# Nanobody substitutions at a helix and strand of a BON domain-containing protein

A tyrosine projecting from a helix marked the site on the target, a bacterial BON domain-containing protein. Beside it lay leucines, arginines and a loop leading into a strand. All structures and binding outcomes here came from computation, not experiment.

Target sequence: MNNASDDSGTQNTGQSTMPTYQIRLQGHLSPQWTAWFEELTITSEANGVTVLTGPVVDQAALYGLLRKVRNLGMPLLSVMQIAGDAEDQ

Starting nanobody: EVQLVESGGGLVQPGGSLRLSCAASGRSISFDLMAWYRQAPGKGRELVAGIFLEFPPRYADSVKGRFTISRDNAKNTLYLQMNSLRPEDTAVYYCAATRLRGGYLSIDDERAYDYWGQGTLVTVSS

Predicted structure:
């Protein structure tokens, strides 16, 4: 329990349960675009695939991120939660 | 849930064109990942093209530049325009749909799709 409710150092909404997602895109994205996605890690895989990895707090944030990612103009391959709690309900 | 019915298949000469349609009912497909898959005789099912939200469509390399996937949300219908057809395009073409749930969506993983049509046969031969 958070005993000091005002200025506790405990993050209560995303520390232990915040999901991490991988978004895989077809095509090459130059590393200089990393400034556009400050909370995401951008990596490359074989076959010209770009992977964006980062924390996403909930479903609404995921669709917001997907809209931002769409502006790169690259076809989507997959979206996968790789860490944190799954909210199927 | 959603039912998918493909149409537009047939016999066509090499170099010809066909337009496939996939009529959806039961729900709007606006938020679905939609795809065309195909299965040639004696082969496994493979992705042809997929479309999700406003992302650029994804195409199999073998069909890029020849096929165009599109979606008409007002008609609740997915299309595949197939141009410059080749004998190796001969297959049963399937429409597939799913929604992003449970943290997984993949355009080219056929196991990720919840709903499938019965298929429409395309034969390309001289």
């Amino acid at each position: 329990m958070n005993n000091a409710s005002d200025d506790s150092g405990t993050q209560n909404t995303g520390q232990s349960t915040m999901p991490t997602y991988q978004i895989r895109l077809q095509g090459h994205l130059s590393p200089q675009w990393t400034a556009w996605f400050e909370e995401l890690t951008i990596t490359s895989e074989a076959n010209g695939v770009t992977v964006l990895t980062g924390p996403v707090v909930d479903q609404a944030a995921l669709y917001g991120l997907l809209r931002k990612v769409r502006n790169l103009g690259m076809p989507l391959l997959s979206v996968m939660q790789i860490a944190g709690d799954a909210e199927d309900q | 849930e959603v039912q998918l019915v493909e149409s537009g298949g047939g016999l066509v000469q090499p170099g010809g064109s066909l337009r496939l349609s996939c009529a959806a009912s039961g729900r709007s497909i606006s938020f679905d990942l939609m795809a065309w898959y195909r299965q040639a005789p004696g082969k496994g099912r493979e992705l042809v093209a997929g479309i999700f939200l406003e992302f650029p469509p994804r195409y199999a390399d073998s069909v890029k530049g020849r096929f165009t996937i599109s979606r008409d949300n007002a008609k609740n219908t997915l299309y595949l325009q197939m141009n410059s057809l080749r004998p190796e395009d001969t297959a049963v073409y399937y429409c597939a749909a799913t929604r992003l749930r449970g943290g997984y969506l993949s355009i080219d993983d056929e196991r990720a799709y919840d709903y499938w049509g019965q298929g429409t046969l395309v034969t390309v031969s001289s």

Numbering is sequential along each chain, not by an antibody scheme. Each variant was made from and compared with the best design so far, called the reference.

## Contacts with the target loop and strand

Pro56Gly + Ile107Tyr left the reference the better predicted binder. In CDR2, glycine gave up proline's packing against target Gly73, Met74 and Pro75. In CDR3, tyrosine still touched target Leu76 but lost the packing and backbone hydrogen bond with Leu77. New helix contacts elsewhere apparently did not compensate.

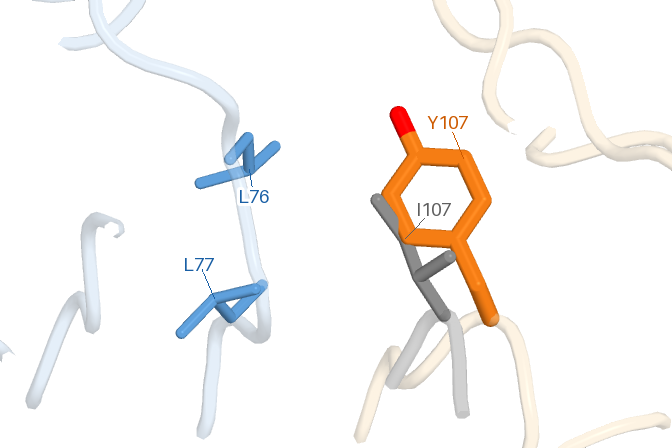
Ile107Tyr, with the old side chain gray, the new one orange, and target Leu76 and Leu77 blue. Each close-up shows one of several predicted models, with close polar atoms joined by dashes; only those that persist from model to model count as bonds in the text.

Gly103Met + Tyr104Met decreased predicted affinity. Both CDR3 positions kept their contacts, a backbone hydrogen bond with target Gln81 and packing against target Met80 respectively, so these did not explain the decline.

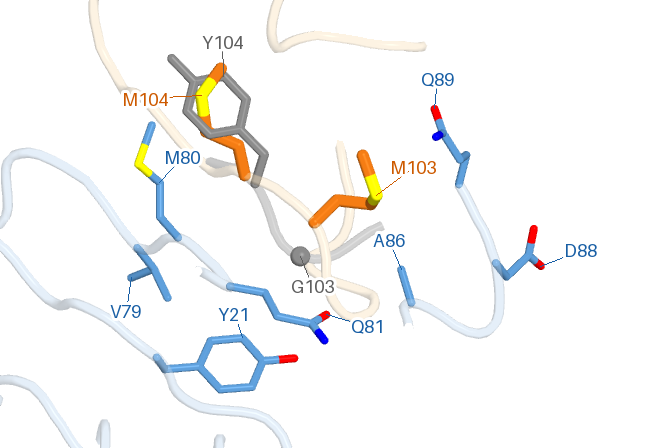
Gly103Met + Tyr104Met near target Val79, Met80 and Gln81.

## Contacts spanning the helix, loop and strand

With Phe31Glu + Asp108Ala, computed affinity increased, and this variant became the reference. In CDR1, Phe31 had made no stable contact, whereas glutamate formed a salt bridge with target Arg67, plus packing and a backbone hydrogen bond with Tyr63. Binder Phe52 and Leu100 also gained helix contacts. Position 108 had no persistent contact either way, making charge pairing at 31 a plausible cause, though it was not isolated.

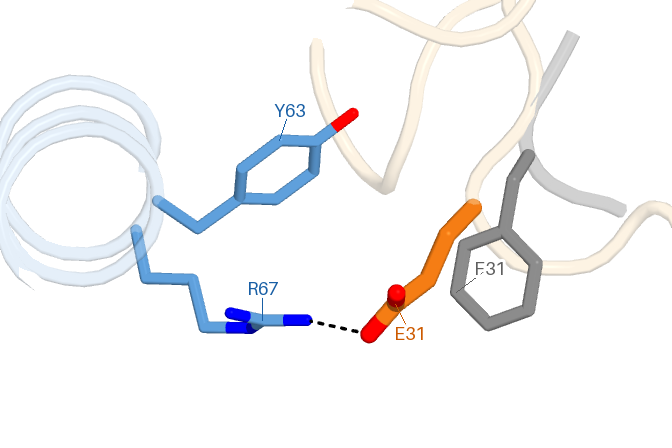
Phe31Glu beside target Tyr63 and Arg67.

The Phe55Arg + Arg101Lys variant was expected to bind far more weakly and yielded no reliable complex. Binder Phe55 had rested against target Leu66, Val69, Arg70 and Leu76, while Arg101 only grazed target Gln59 and Asp88. A positive charge probably suited that largely nonpolar, arginine-flanked patch poorly, although the substitutions were not separated.

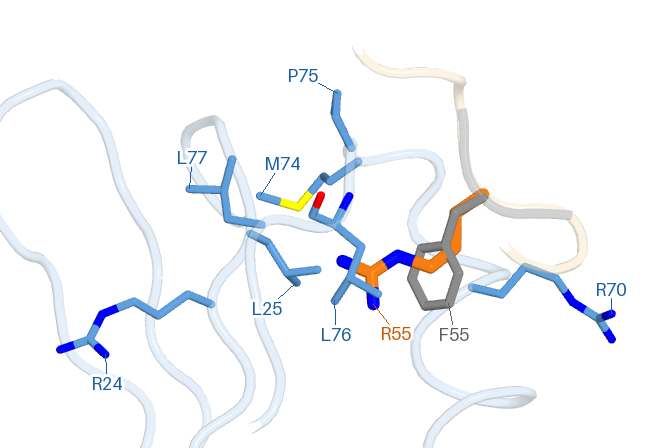
Phe55Arg overlaid on the reference pose, near target Arg70 and Leu76.

The predicted effect of Pro56Leu + Tyr104Leu was much weaker binding, with no dependable placement of the nanobody. Proline had fitted against the target loop, and tyrosine against target Met80. Leucine offered nonpolar surface at both positions, suggesting that shape or rigidity mattered at one or both.

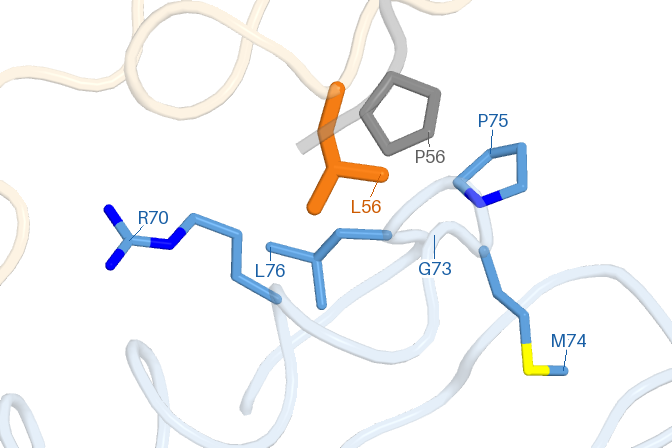
Pro56Leu overlaid on the reference pose, near target Gly73, Met74 and Pro75.

Leu105Phe appeared to impair binding in the model. This CDR3 residue kept its backbone hydrogen bond with target Val79 and added packing against Leu76 and Val79. The contacts did not account for the loss, but showed that extra packing need not help.

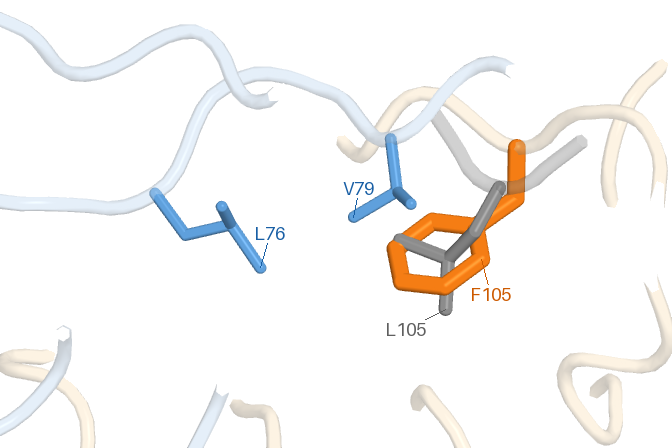
Leu105Phe beside target Leu76 and Val79.

## CDR1 and CDR2

Against Glu31Asp + Phe52Tyr, the reference remained by far the better predicted binder, and the variant could not be placed with confidence. Glu31 had paired with target Arg67, and Phe52 had touched target Tyr63, Leu66 and Leu76. A shorter acid, a hydroxyl among nonpolar groups, or both may have been responsible.

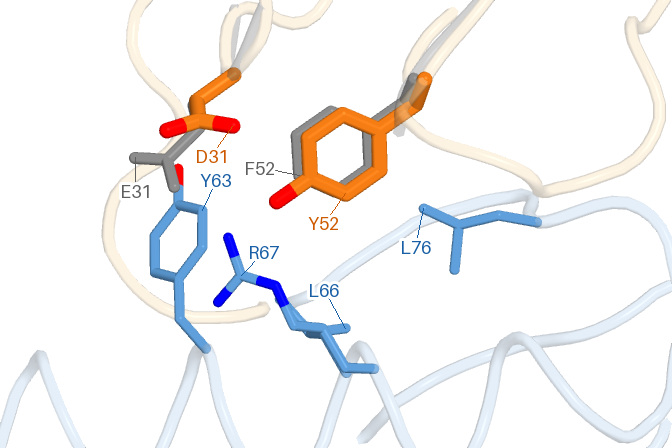
Glu31Asp + Phe52Tyr overlaid on the reference pose, near target Tyr63, Leu66, Arg67 and Leu76.

Ile29Leu increased predicted affinity and was carried forward. Neither side chain made a lasting target contact, so the interface offered no direct explanation. Moving the side-chain branch away from the backbone may have altered how CDR1 settled.

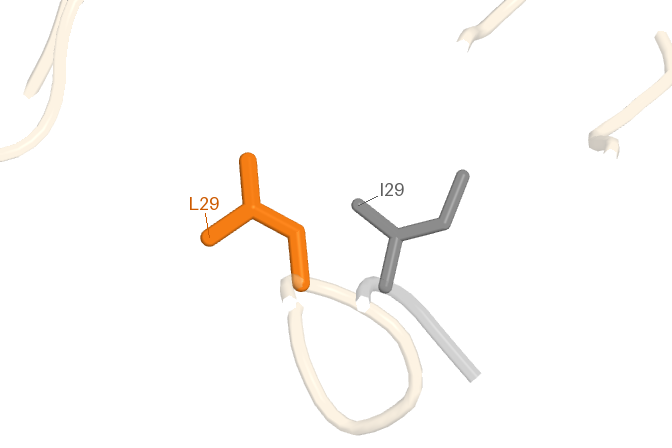
Ile29Leu, with no target residue close enough to be drawn.

With Pro56Tyr, computed affinity fell sharply and no trustworthy pose emerged. This single substitution showed that position 56 was sensitive in its own right. A large aromatic residue probably could not reproduce the compact, constrained fit of proline against target Gly73, Met74 and Pro75.

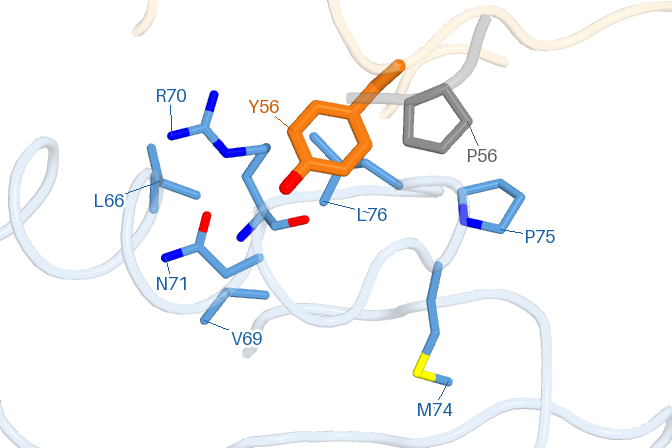
Pro56Tyr overlaid on the reference pose, near target Arg70, Met74 and Pro75.

The Glu54Asp variant was expected to bind about as tightly as the reference, which was retained. Aspartate preserved both the packing and the salt bridge with target Arg70, whose long, flexible side chain could presumably reach either acid.

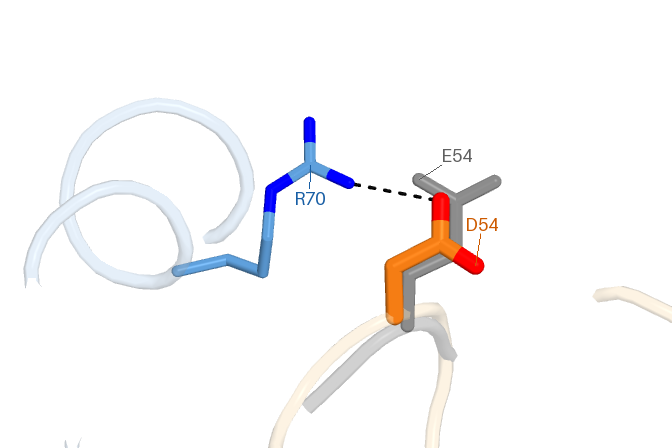
Glu54Asp beside target Arg70.

## CDR3 and the neighboring proline

The modelled effect of Pro56Gly + Leu105Ile was much weaker binding. Glycine again lost the target loop contacts, and binder Phe52 lost target Tyr63. Isoleucine kept the backbone bond with target Val79 and added packing there. Removal of proline was a plausible contributor, but a cost from isoleucine could not be excluded.

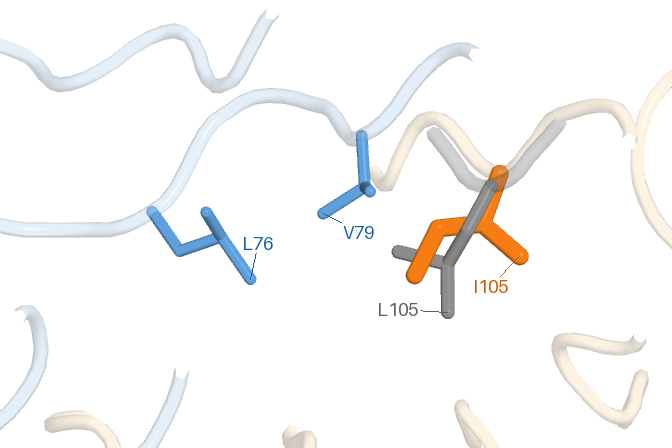
Leu105Ile beside target Leu76 and Val79.

Pro56Asp + Leu100Asp was predicted to fall far short of the reference and gave no reliable complex. Leu100 had nestled against target Leu62, Tyr63 and Val79, with backbone hydrogen bonds to Gln59 and Tyr63. Burying a carboxylate there would probably be costly, though the loss of proline might have sufficed.

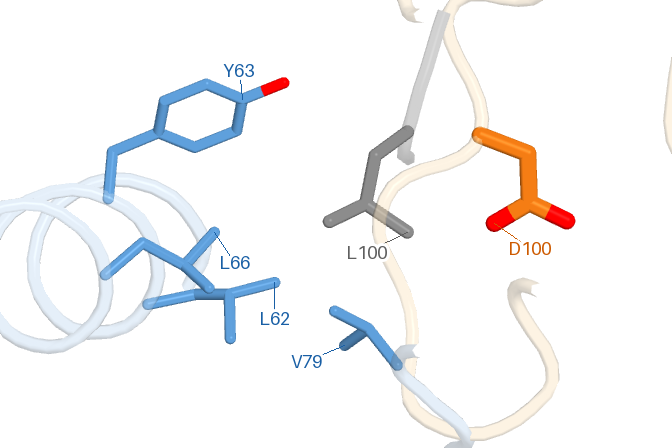
Leu100Asp overlaid on the reference pose, near target Leu62, Tyr63 and Val79.

Gly102Tyr + Leu105Lys greatly decreased predicted affinity, leaving the pose uncertain. Gly102 had only brushed target Tyr21, Gln59, Gln81 and Ala86, while Leu105 had paired with the backbone of target Val79. Added bulk at 102 or a charge near that nonpolar residue could have disturbed CDR3.

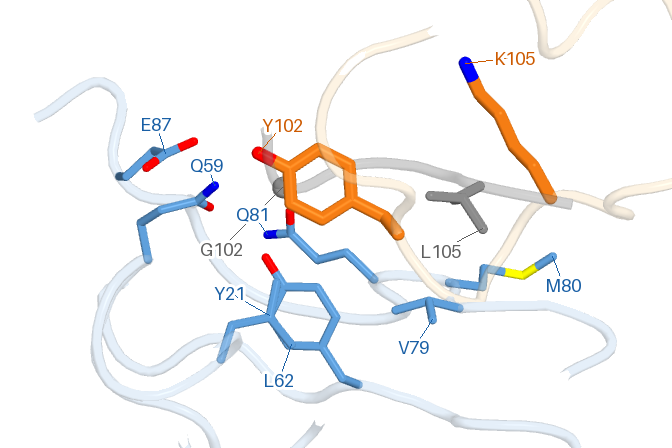
Gly102Tyr + Leu105Lys overlaid on the reference pose, near target Tyr21, Gln59, Val79 and Gln81.

## The nonpolar patch and its rim

With Phe52Ile + Tyr104Arg, computed affinity dropped steeply. Isoleucine kept target Leu76 but no longer reached Tyr63 or Leu66, and arginine gave up target Met80 for a glancing contact with Val79. Either missing aromatic ring could have mattered, and new packing between binder Leu100 and target Leu66 did not make up the difference.

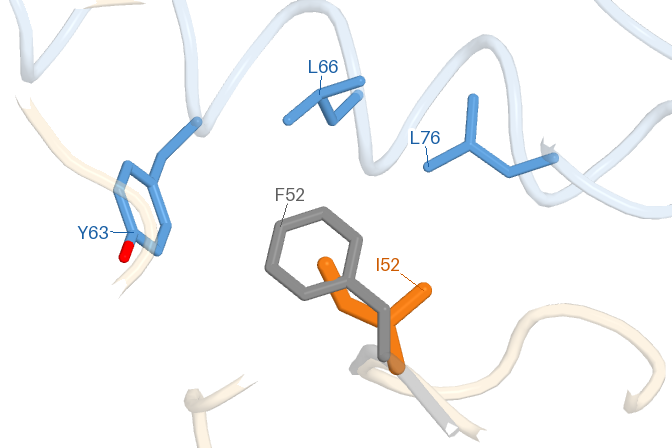
Phe52Ile beside target Tyr63, Leu66 and Leu76.

The Phe55Gln variant was expected to bind far more weakly. Glutamine exchanged packing against target Leu66, Val69, Arg70 and Leu76 for a hydrogen bond to the Leu66 backbone. Binder Glu31, Phe52 and Pro56 also lost contacts with target Arg67, Tyr63 and Met74 respectively, suggesting that the ring had anchored the surrounding interface.

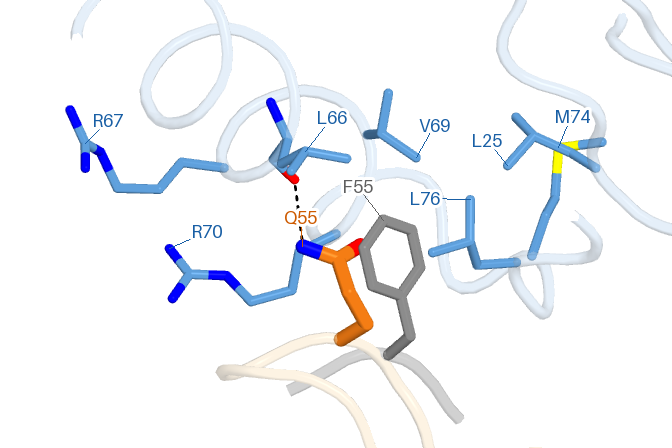
Phe55Gln among target Leu66, Val69, Arg70 and Leu76.

The predicted effect of Glu31Asp + Ile107Phe was weaker binding. Aspartate kept the contacts with target Tyr63 but lost the Arg67 salt bridge, perhaps for lack of reach. Phenylalanine at 107, like tyrosine earlier, retained target Leu76 but lost the packing and backbone bond with Leu77. Binder Pro56 and Arg58 also lost target Gly73 and Leu77 respectively.

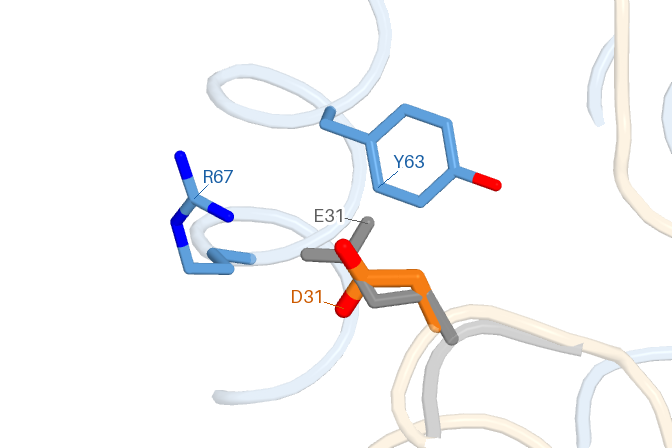
Glu31Asp beside target Tyr63 and Arg67.

Phe52Leu + Ser106Asp appeared to impair modelled binding severely. Leucine, like isoleucine, held target Leu76 but lost Tyr63 and Leu66. Aspartate packed against target Ser78, which serine had only skimmed, and binder Leu105 gained packing with target Val79. The result again fitted a need for phenylalanine at 52, without isolating it.

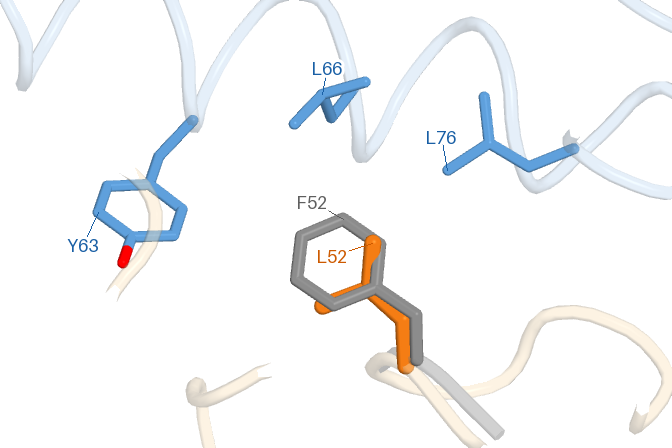
Phe52Leu beside target Tyr63, Leu66 and Leu76.

Arg58Tyr + Gly102Asp was predicted to outperform the reference and replaced it. Tyrosine lay against target Leu77 as arginine had, while aspartate made no stable contact in place of glycine's faint ones. Binder Phe52 lost target Tyr63, and Ile107 lost its packing with target Leu76 and Leu77. These changes did not explain the gain, and neither substitution could be credited alone.

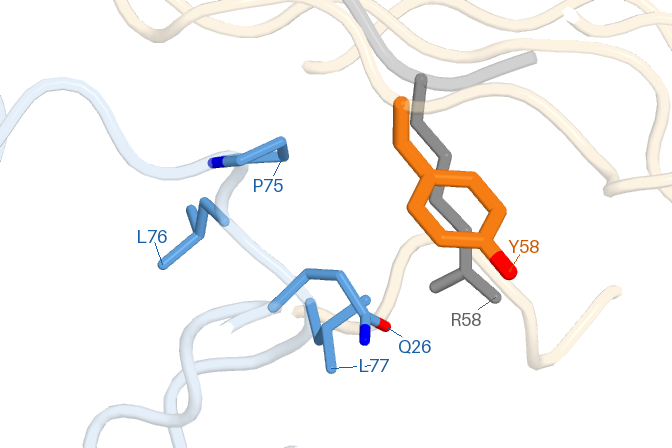
Arg58Tyr near target Gln26, Pro75, Leu76 and Leu77.

## The whole interface

The best design carried Ile29Leu + Phe31Glu + Arg58Tyr + Gly102Asp + Asp108Ala. It was predicted to bind far better than the starting nanobody, with moderate confidence in its interface.

Final nanobody: EVQLVESGGGLVQPGGSLRLSCAASGRSLSEDLMAWYRQAPGKGRELVAGIFLEFPPYYADSVKGRFTISRDNAKNTLYLQMNSLRPEDTAVYYCAATRLRDGYLSIADERAYDYWGQGTLVTVSS

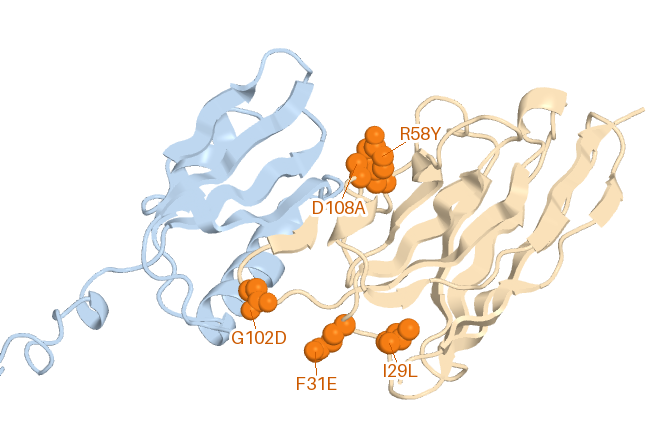
The final complex, with the target pale blue, the binder pale orange and side chains that differ from the start as orange spheres.

The predictions favored a nonpolar binder center: Phe52 and Phe55 across target Leu66 and Leu76, Pro56 against the target loop, and Leu100 and the unvaried Leu53 beside target Tyr63. Single substitutions supported Phe55 and Pro56, whereas the evidence for Phe52 and Leu100 came from pairs. Along the strand, binder Gly103, Leu105 and Ile107 made backbone hydrogen bonds with target Gln81, Val79 and Leu77, while Tyr104 and Tyr58 covered target Met80 and Leu77.

At the rim, either acid at binder position 54 suited target Arg70. Glu31 accompanied a predicted gain, although it was not among the final model's persistent contacts, and neither were Leu29, Asp102 or Ala108. The predictions disfavored variants with polar or charged residues in the nonpolar center, any tested replacement of Phe52, Pro56, Tyr104 or Leu105, or an aromatic ring at 107.